# Editing a minibinder against a zebra mussel C1q domain

Target sequence: MRSRPFYEGRGYDPATGIFTASVAGLYMFTVQYCPFPASMVYLEITHEGKPLQRSYHYEKVYGVCVSMQTFAKVAMGEKVWVRSIYSGDLYHQEGYMWNSFAGFLVHL

Starting binder: MKEKFIDFFAAEYSKSDGFKRKDVKNFNREDLEEEAKKTGKSLKEVVEERFEKLEKRLKKSGNFTMLATAQMAKKVALKLVE

Our target is a C1q domain-containing protein from Dreissena polymorpha, and our binder has 82 residues. Every structure and every effect on binding here comes from computation, with nothing measured.

Let's look at the site. The binder's first strand pairs with the target's strand from Asn99 to Leu105. Its third helix lies alongside, over target Thr30, Gln32 and Phe104, and the residues just before that helix reach target Trp98. Each mutant is made from, and compared with, the best design so far, which we call the current lead.

## Glutamate 12 to asparagine

We begin on the first strand, taking glutamate 12 to asparagine, and predicted binding is much weaker. Binder Glu12 rests against target Trp98, while the mutant has no reliable placement on the target. Asparagine is shorter and uncharged, so either reach or charge could matter. We keep glutamate.

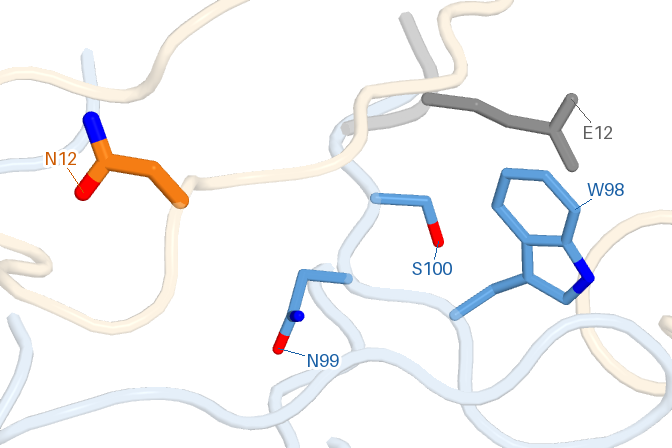
Glutamate 12 to asparagine, overlaid on the earlier pose near target Trp98, with the old side chain gray, the new one orange and target residues blue. These views use one predicted model apiece and draw its polar contacts as dashes; only those that persist from model to model count as bonds in the text.

## Glutamate 3 to histidine, leucine 80 to lysine

If we change glutamate 3 to histidine and leucine 80 to lysine, binding probably improves. Position 3, in the opening loop, gives up a slight touch on target Leu108. Lys80, on the third helix, now grazes target Leu105, Val106 and His107, where leucine had no lasting contact. Binder Val76 gains target Val106, while binder Arg21 loses a hydrogen bond to the backbone of target Pro14.

The helix end may sit better, but we can't divide the credit. Both edits enter the current lead.

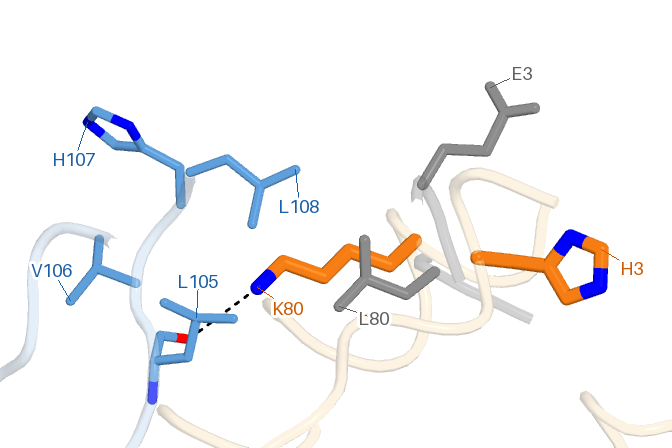
Glutamate 3 to histidine and leucine 80 to lysine, with target Leu105 through Leu108.

## Phenylalanine 5 to valine, phenylalanine 9 to leucine

With phenylalanine 5 to valine and phenylalanine 9 to leucine, affinity probably sinks far below the current lead's. Binder Phe5, in the opening loop, touches target Val23 and Leu108. Binder Phe9, on the first strand, nestles among target Tyr12, Phe19, Phe29, Phe101, Ala102 and Gly103, a strongly aromatic pocket.

The mutant cannot be placed with confidence. Leucine may underfill that pocket, though valine could share the blame. Neither edit stays.

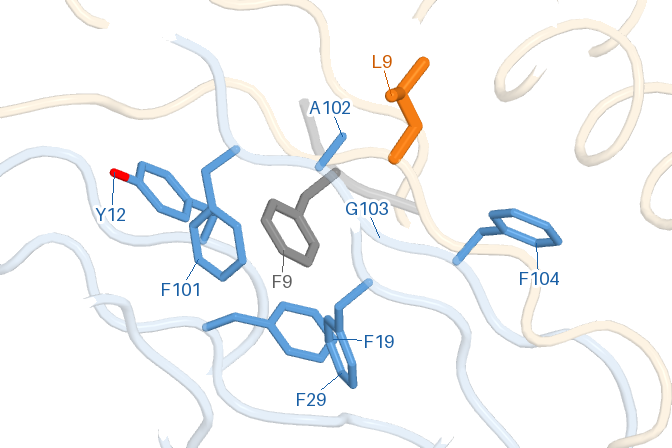
Phenylalanine 9 to leucine, overlaid on the earlier pose among target Tyr12, Phe19, Phe29 and Phe101.

## Phenylalanine 9 to aspartate

Binding after phenylalanine 9 to aspartate is predicted to be far weaker, and we pass it over. The ring's pocket contacts give way to an uncertain arrangement of the whole complex. A small carboxylate would leave space empty and bury a charge among nonpolar groups, which is a likely reason.

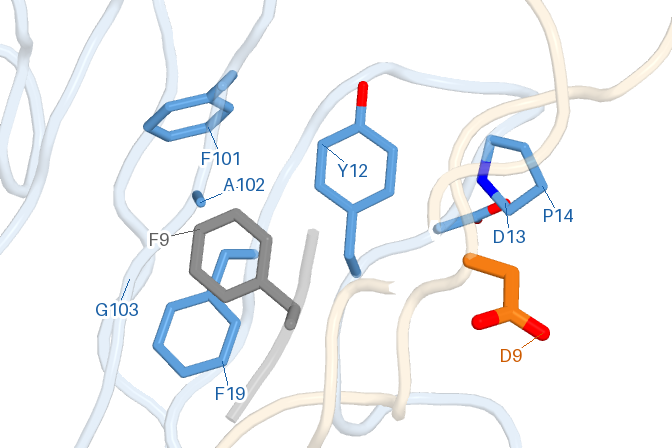
Phenylalanine 9 to aspartate, overlaid on the earlier pose near target Tyr12, Phe19 and Phe101.

## Phenylalanine 5 to tyrosine, phenylalanine 9 to tyrosine

If phenylalanine 5 and phenylalanine 9 both go to tyrosine, binding is probably compromised. Binder Tyr5 keeps target Val23 but loses Leu108, which binder His3 picks up. Binder Tyr9 keeps the same pocket neighbors and the backbone hydrogen bond to target Gly103. Hydroxyls may be unwelcome in these nonpolar surroundings, but this pair can't tell us where. The current lead stands.

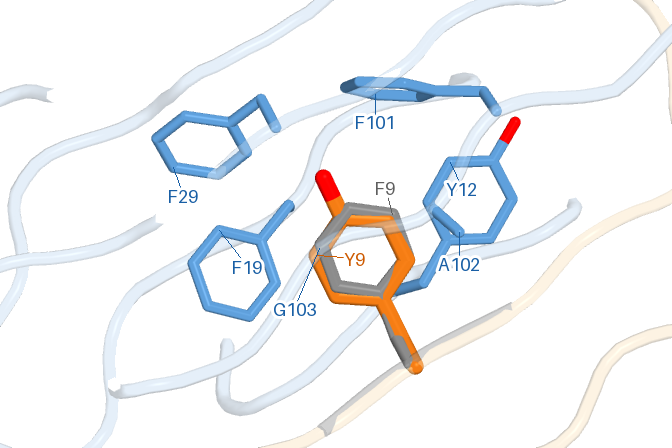
Phenylalanine 9 to tyrosine in the double mutant, with target Tyr12, Phe19, Phe29 and Phe101.

## Phenylalanine 9 to tyrosine

Now take phenylalanine 9 to tyrosine alone: affinity probably falls well below the current lead's. This time no dependable complex emerges. The target's pocket may have little room, or no partner, for a hydroxyl. The contacts don't explain why the double mutant fares less badly, so we hold that reason loosely and keep phenylalanine.

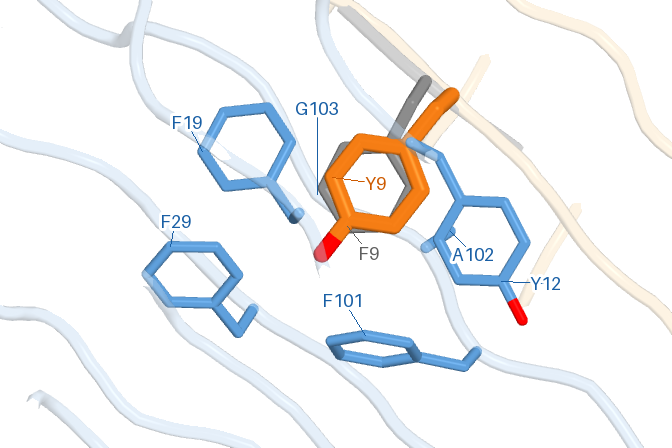
Phenylalanine 9 to tyrosine alone, with target Tyr12, Phe19, Phe29 and Phe101.

## Asparagine 63 to methionine

Modelled binding after asparagine 63 to methionine is much weaker. Binder Asn63, in the loop before the third helix, leans on target Trp98 and hydrogen-bonds to target Ser100. The mutant finds no convincing position. Methionine is longer and lacks the amide, so it plausibly disrupts a small polar junction. Asparagine stays.

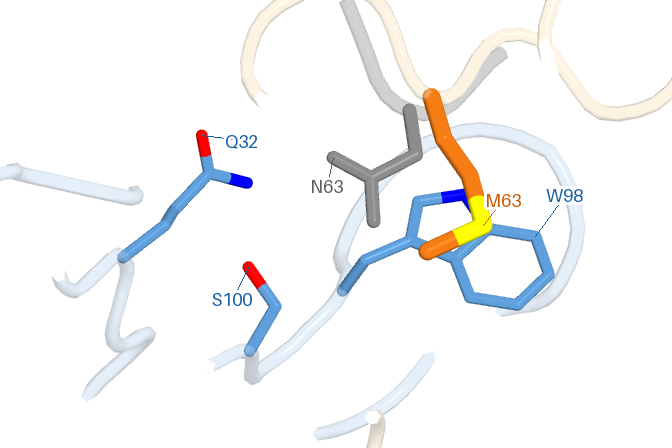
Asparagine 63 to methionine, with target Gln32, Trp98 and Ser100.

## Alanine 10 to lysine

If we take alanine 10 to lysine, binding probably suffers badly. Binder Ala10, on the first strand, only brushes target Phe101 and Ala102, and with lysine the docking becomes uncertain. A long, charged side chain may be awkward so close to the paired strands. We keep alanine.

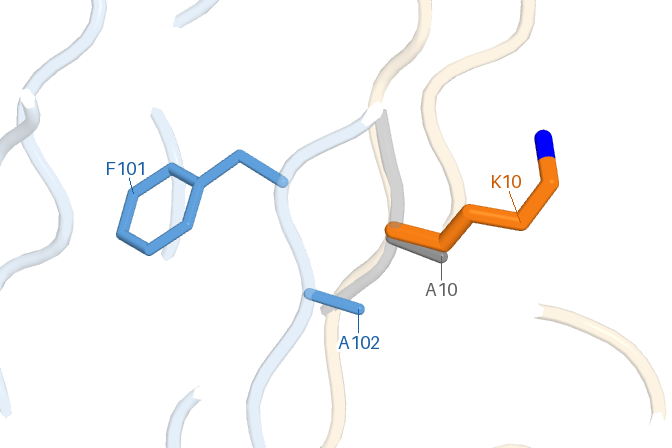
Alanine 10 to lysine, with target Phe101 and Ala102.

## Alanine 73 to valine

The alanine 73 to valine mutant's affinity probably drops below the current lead's. Both side chains meet target Phe104 from the third helix. But look at the neighbors: binder Thr69 loses target Thr30, and binder Val76 loses target Val106. The branched valine may push the helix off the surface, so alanine remains.

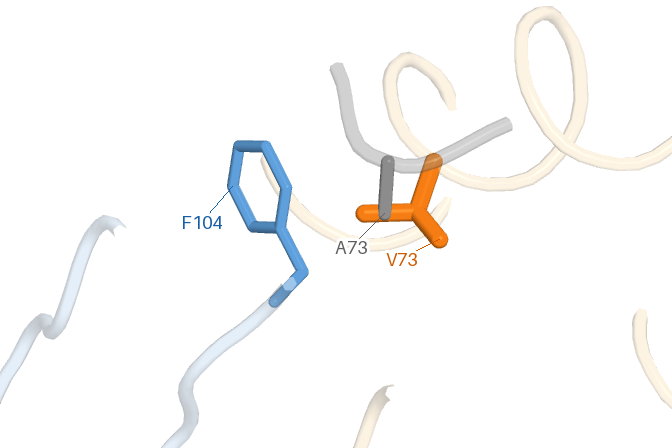
Alanine 73 to valine, beside target Phe104.

## Phenylalanine 9 to histidine

Binding after phenylalanine 9 to histidine is expected to be weaker. The new ring keeps the pocket neighbors and the backbone bond to target Gly103, and binder Arg21 regains its bond to target Pro14. So the contacts alone don't explain the loss. A smaller, more polar ring probably suits this pocket less well, and we stay with phenylalanine.

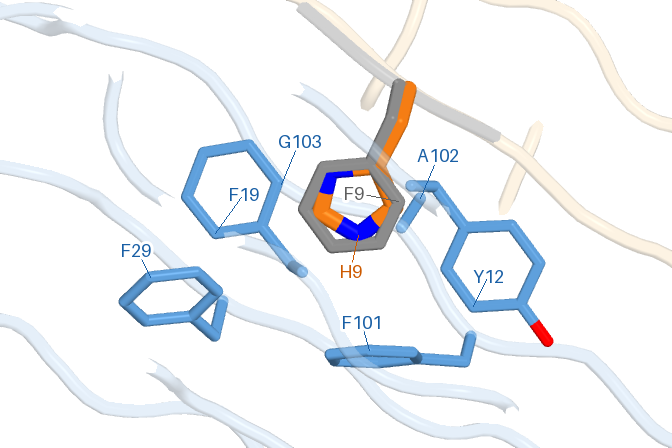
Phenylalanine 9 to histidine, among target Tyr12, Phe19, Phe29 and Phe101.

## Lysine 20 to asparagine, aspartate 31 to asparagine

If lysine 20 and aspartate 31 both become asparagine, binding is probably severely compromised. Neither position, one in a loop and one on the first helix, holds a lasting target contact before or after. Elsewhere, binder Met72 gains target Met28 and binder Val76 loses target Val106. Those shifts hardly explain so large a loss; the charges may support the binder's own fold. We discard both edits.

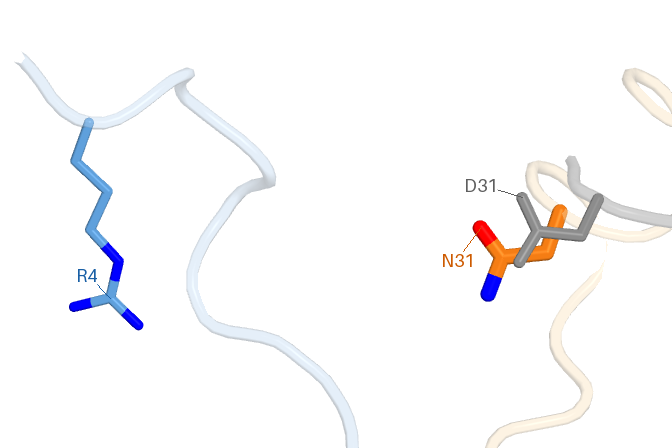
Aspartate 31 to asparagine, with target Arg4.

## Phenylalanine 5 to lysine, aspartate 7 to glutamate

With phenylalanine 5 to lysine and aspartate 7 to glutamate, affinity probably rises far above the current lead's. Binder Lys5 keeps target Val23 and releases Leu108. Glu7, on the first strand, preserves aspartate's contacts with target Phe19 and Tyr27 and its hydrogen bonds to Ser22, Tyr27 and the Leu105 backbone. It also nestles against target Ser22, and binder Met72 gains target Met28.

Glutamate's extra carbon may let it reach those partners more comfortably, though this mutant doesn't separate the edits. We carry both forward.

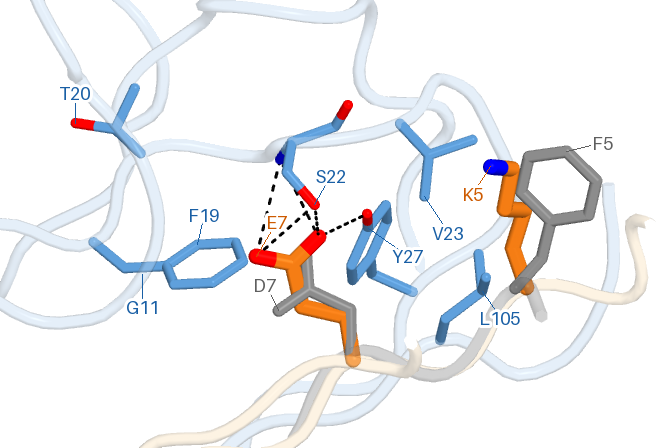
Phenylalanine 5 to lysine and aspartate 7 to glutamate, with target Phe19, Ser22, Val23, Tyr27 and Leu105.

## Methionine 66 to leucine

Predicted binding after methionine 66 to leucine is about the same. From the third helix, binder Met66 lies against target Ser100 and Ala102, which the shorter leucine only skims. Close contact here seems not to be essential, but with no clear gain we keep methionine.

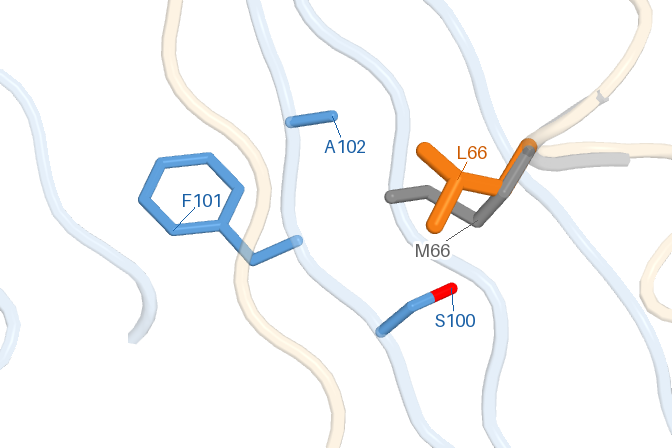
Methionine 66 to leucine, with target Ser100, Phe101 and Ala102.

## Alanine 10 to lysine, in the current lead

If we make alanine 10 to lysine in this newer background, binding is probably compromised again. This time the complex holds together: lysine presses against target Ala102, which alanine just brushes, and binder Met66 gains target Thr30. However, binder Tyr13 loses its hydrogen bond to target Tyr12 and its contact with target Ser100. The bulk may unsettle the strand farther along, so alanine stays.

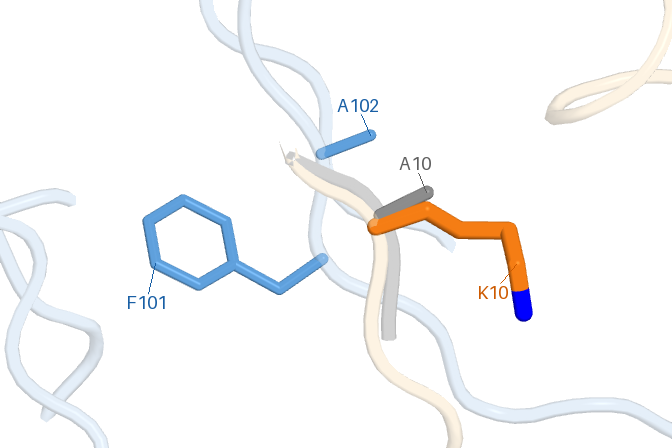
Alanine 10 to lysine in the newer background, with target Phe101 and Ala102.

## Asparagine 63 to leucine, alanine 73 to serine

Combine asparagine 63 to leucine with alanine 73 to serine, and affinity probably sinks far below the current lead's. The complex is too uncertain to read contacts from. Leucine, like methionine, cannot make asparagine's hydrogen bond to target Ser100, while serine brings a polar group toward target Phe104. Either could be responsible, and neither is kept.

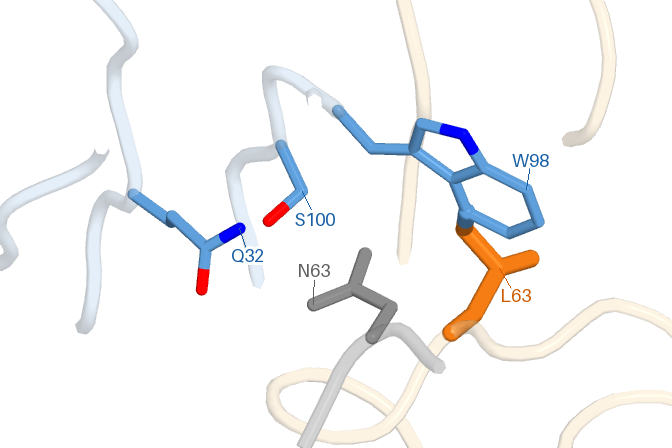
Asparagine 63 to leucine, with target Gln32, Trp98 and Ser100.

## Serine 61 to arginine

Binding after serine 61 to arginine is predicted to be stronger. Position 61, on the second helix, still lies against target Trp98, though its backbone hydrogen bond there is gone. Binder Asn63 trades its Trp98 contact for a hydrogen bond to target Gln32, and binder Thr69 goes from simply touching target Thr30 to hydrogen-bonding with it.

Arginine's flat, charged end often pairs well with a tryptophan ring, and the new bonds may help too. This mutant becomes the current lead.

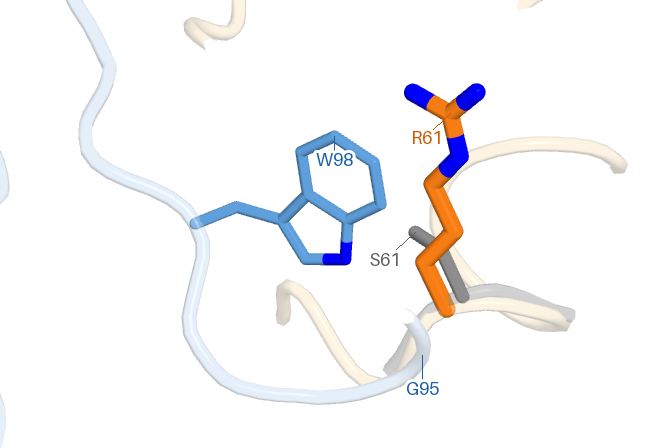
Serine 61 to arginine, with target Gly95 and Trp98.

## Lysine 5 to phenylalanine

If we return lysine 5 to phenylalanine, binding is probably much poorer. The ring keeps target Val23 and recovers Leu108, and binder Phe8 gains target Phe104. Yet binder Asn26 loses target Gly11, and binder Thr69 slips from a hydrogen bond back to simple contact with target Thr30.

So Lys5 matters in its own right in this background, and we keep it. Perhaps a flexible, water-friendly side chain lets the rest of the binder settle better.

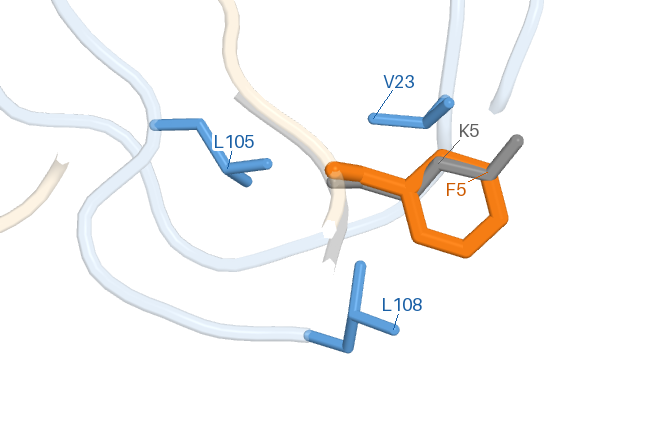
Lysine 5 to phenylalanine, with target Val23, Leu105 and Leu108.

## Phenylalanine 8 to serine, threonine 69 to aspartate

With phenylalanine 8 to serine and threonine 69 to aspartate, affinity probably falls far below the current lead's. Binder Phe8 lightly touches target Gly103 and Phe104, while binder Thr69 bonds to target Thr30 and rests on Phe104. The mutant has no trustworthy placement. Removing a ring and adding a charge could each spoil the nonpolar patch around target Phe104. We adopt neither.

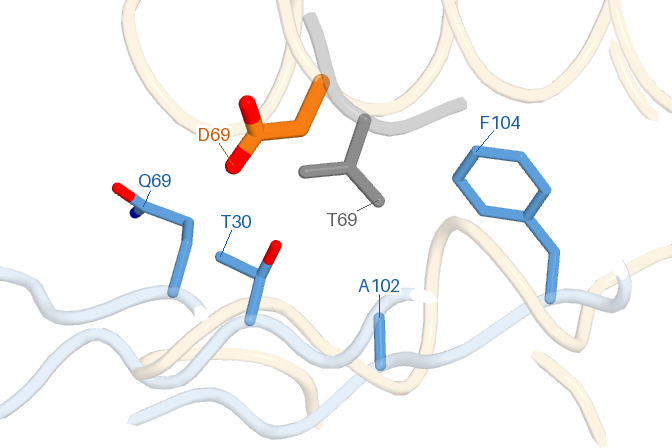
Threonine 69 to aspartate, overlaid on the earlier pose near target Thr30, Ala102 and Phe104.

## Arginine 61 to isoleucine

Computed binding after arginine 61 to isoleucine is weaker. Isoleucine still touches target Trp98 and restores the backbone hydrogen bond seen with serine. Binder Asn63 and Thr69 also revert, touching target Trp98 and Thr30 but losing their hydrogen bonds to Gln32 and Thr30, respectively. Nonpolar bulk apparently cannot replace arginine, which we retain.

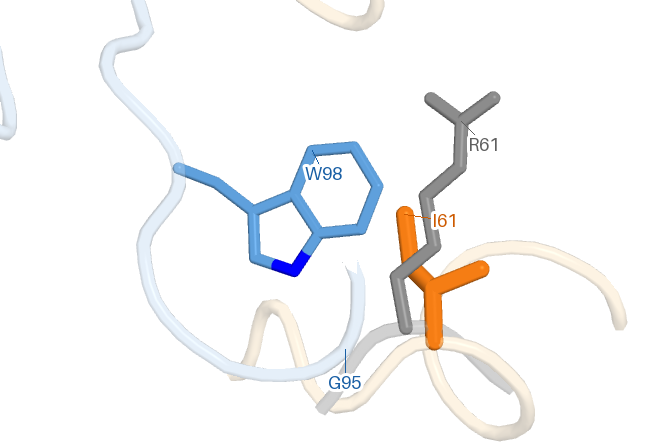
Arginine 61 to isoleucine, with target Gly95 and Trp98.

## What this target wants

Our best design carries glutamate 3 to histidine, phenylalanine 5 to lysine, aspartate 7 to glutamate, serine 61 to arginine and leucine 80 to lysine. Its interface is modelled with confidence, and it is predicted to bind far better than the starting binder.

Final binder: MKHKKIEFFAAEYSKSDGFKRKDVKNFNREDLEEEAKKTGKSLKEVVEERFEKLEKRLKKRGNFTMLATAQMAKKVALKKVE

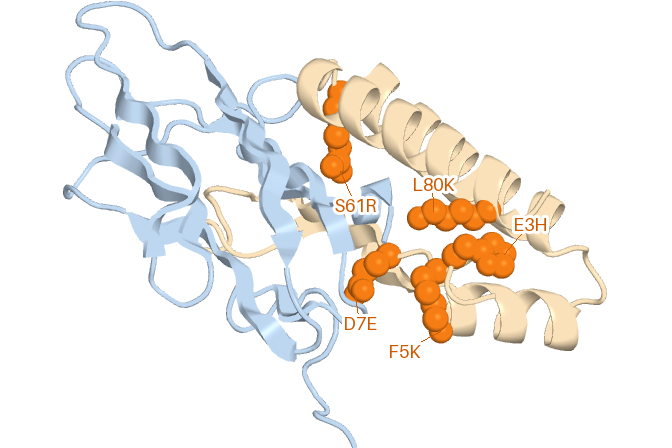
The whole final complex, with the target pale blue, the binder pale orange and the side chains that differ from the start as orange spheres.

The predictions favor a binder strand whose positions 7, 9, 11 and 13 pair with the target's backbone. Along it, they favor phenylalanine at 9 in the aromatic pocket, a small alanine at 10, and glutamate at 12 beside target Trp98. At its beginning, they prefer flexible Lys5 together with Glu7, whose carboxylate bonds to target Ser22 and Tyr27.

On the helical side, the predictions favor Arg61 against target Trp98, the amide of Asn63 between target Gln32 and Ser100, and a compact Ala73 over target Phe104. Binder Thr69 links target Thr30 and Phe104, though it is never edited alone, and position 66 accepts methionine or leucine.

They argue against polar or charged groups at 9, extra bulk at 10 or 73, nonpolar replacements at 61 or 63, and restoring phenylalanine at 5. They also advise care with binder Lys20 and Asp31, whose joint replacement is predicted to be costly even though neither holds on to the target.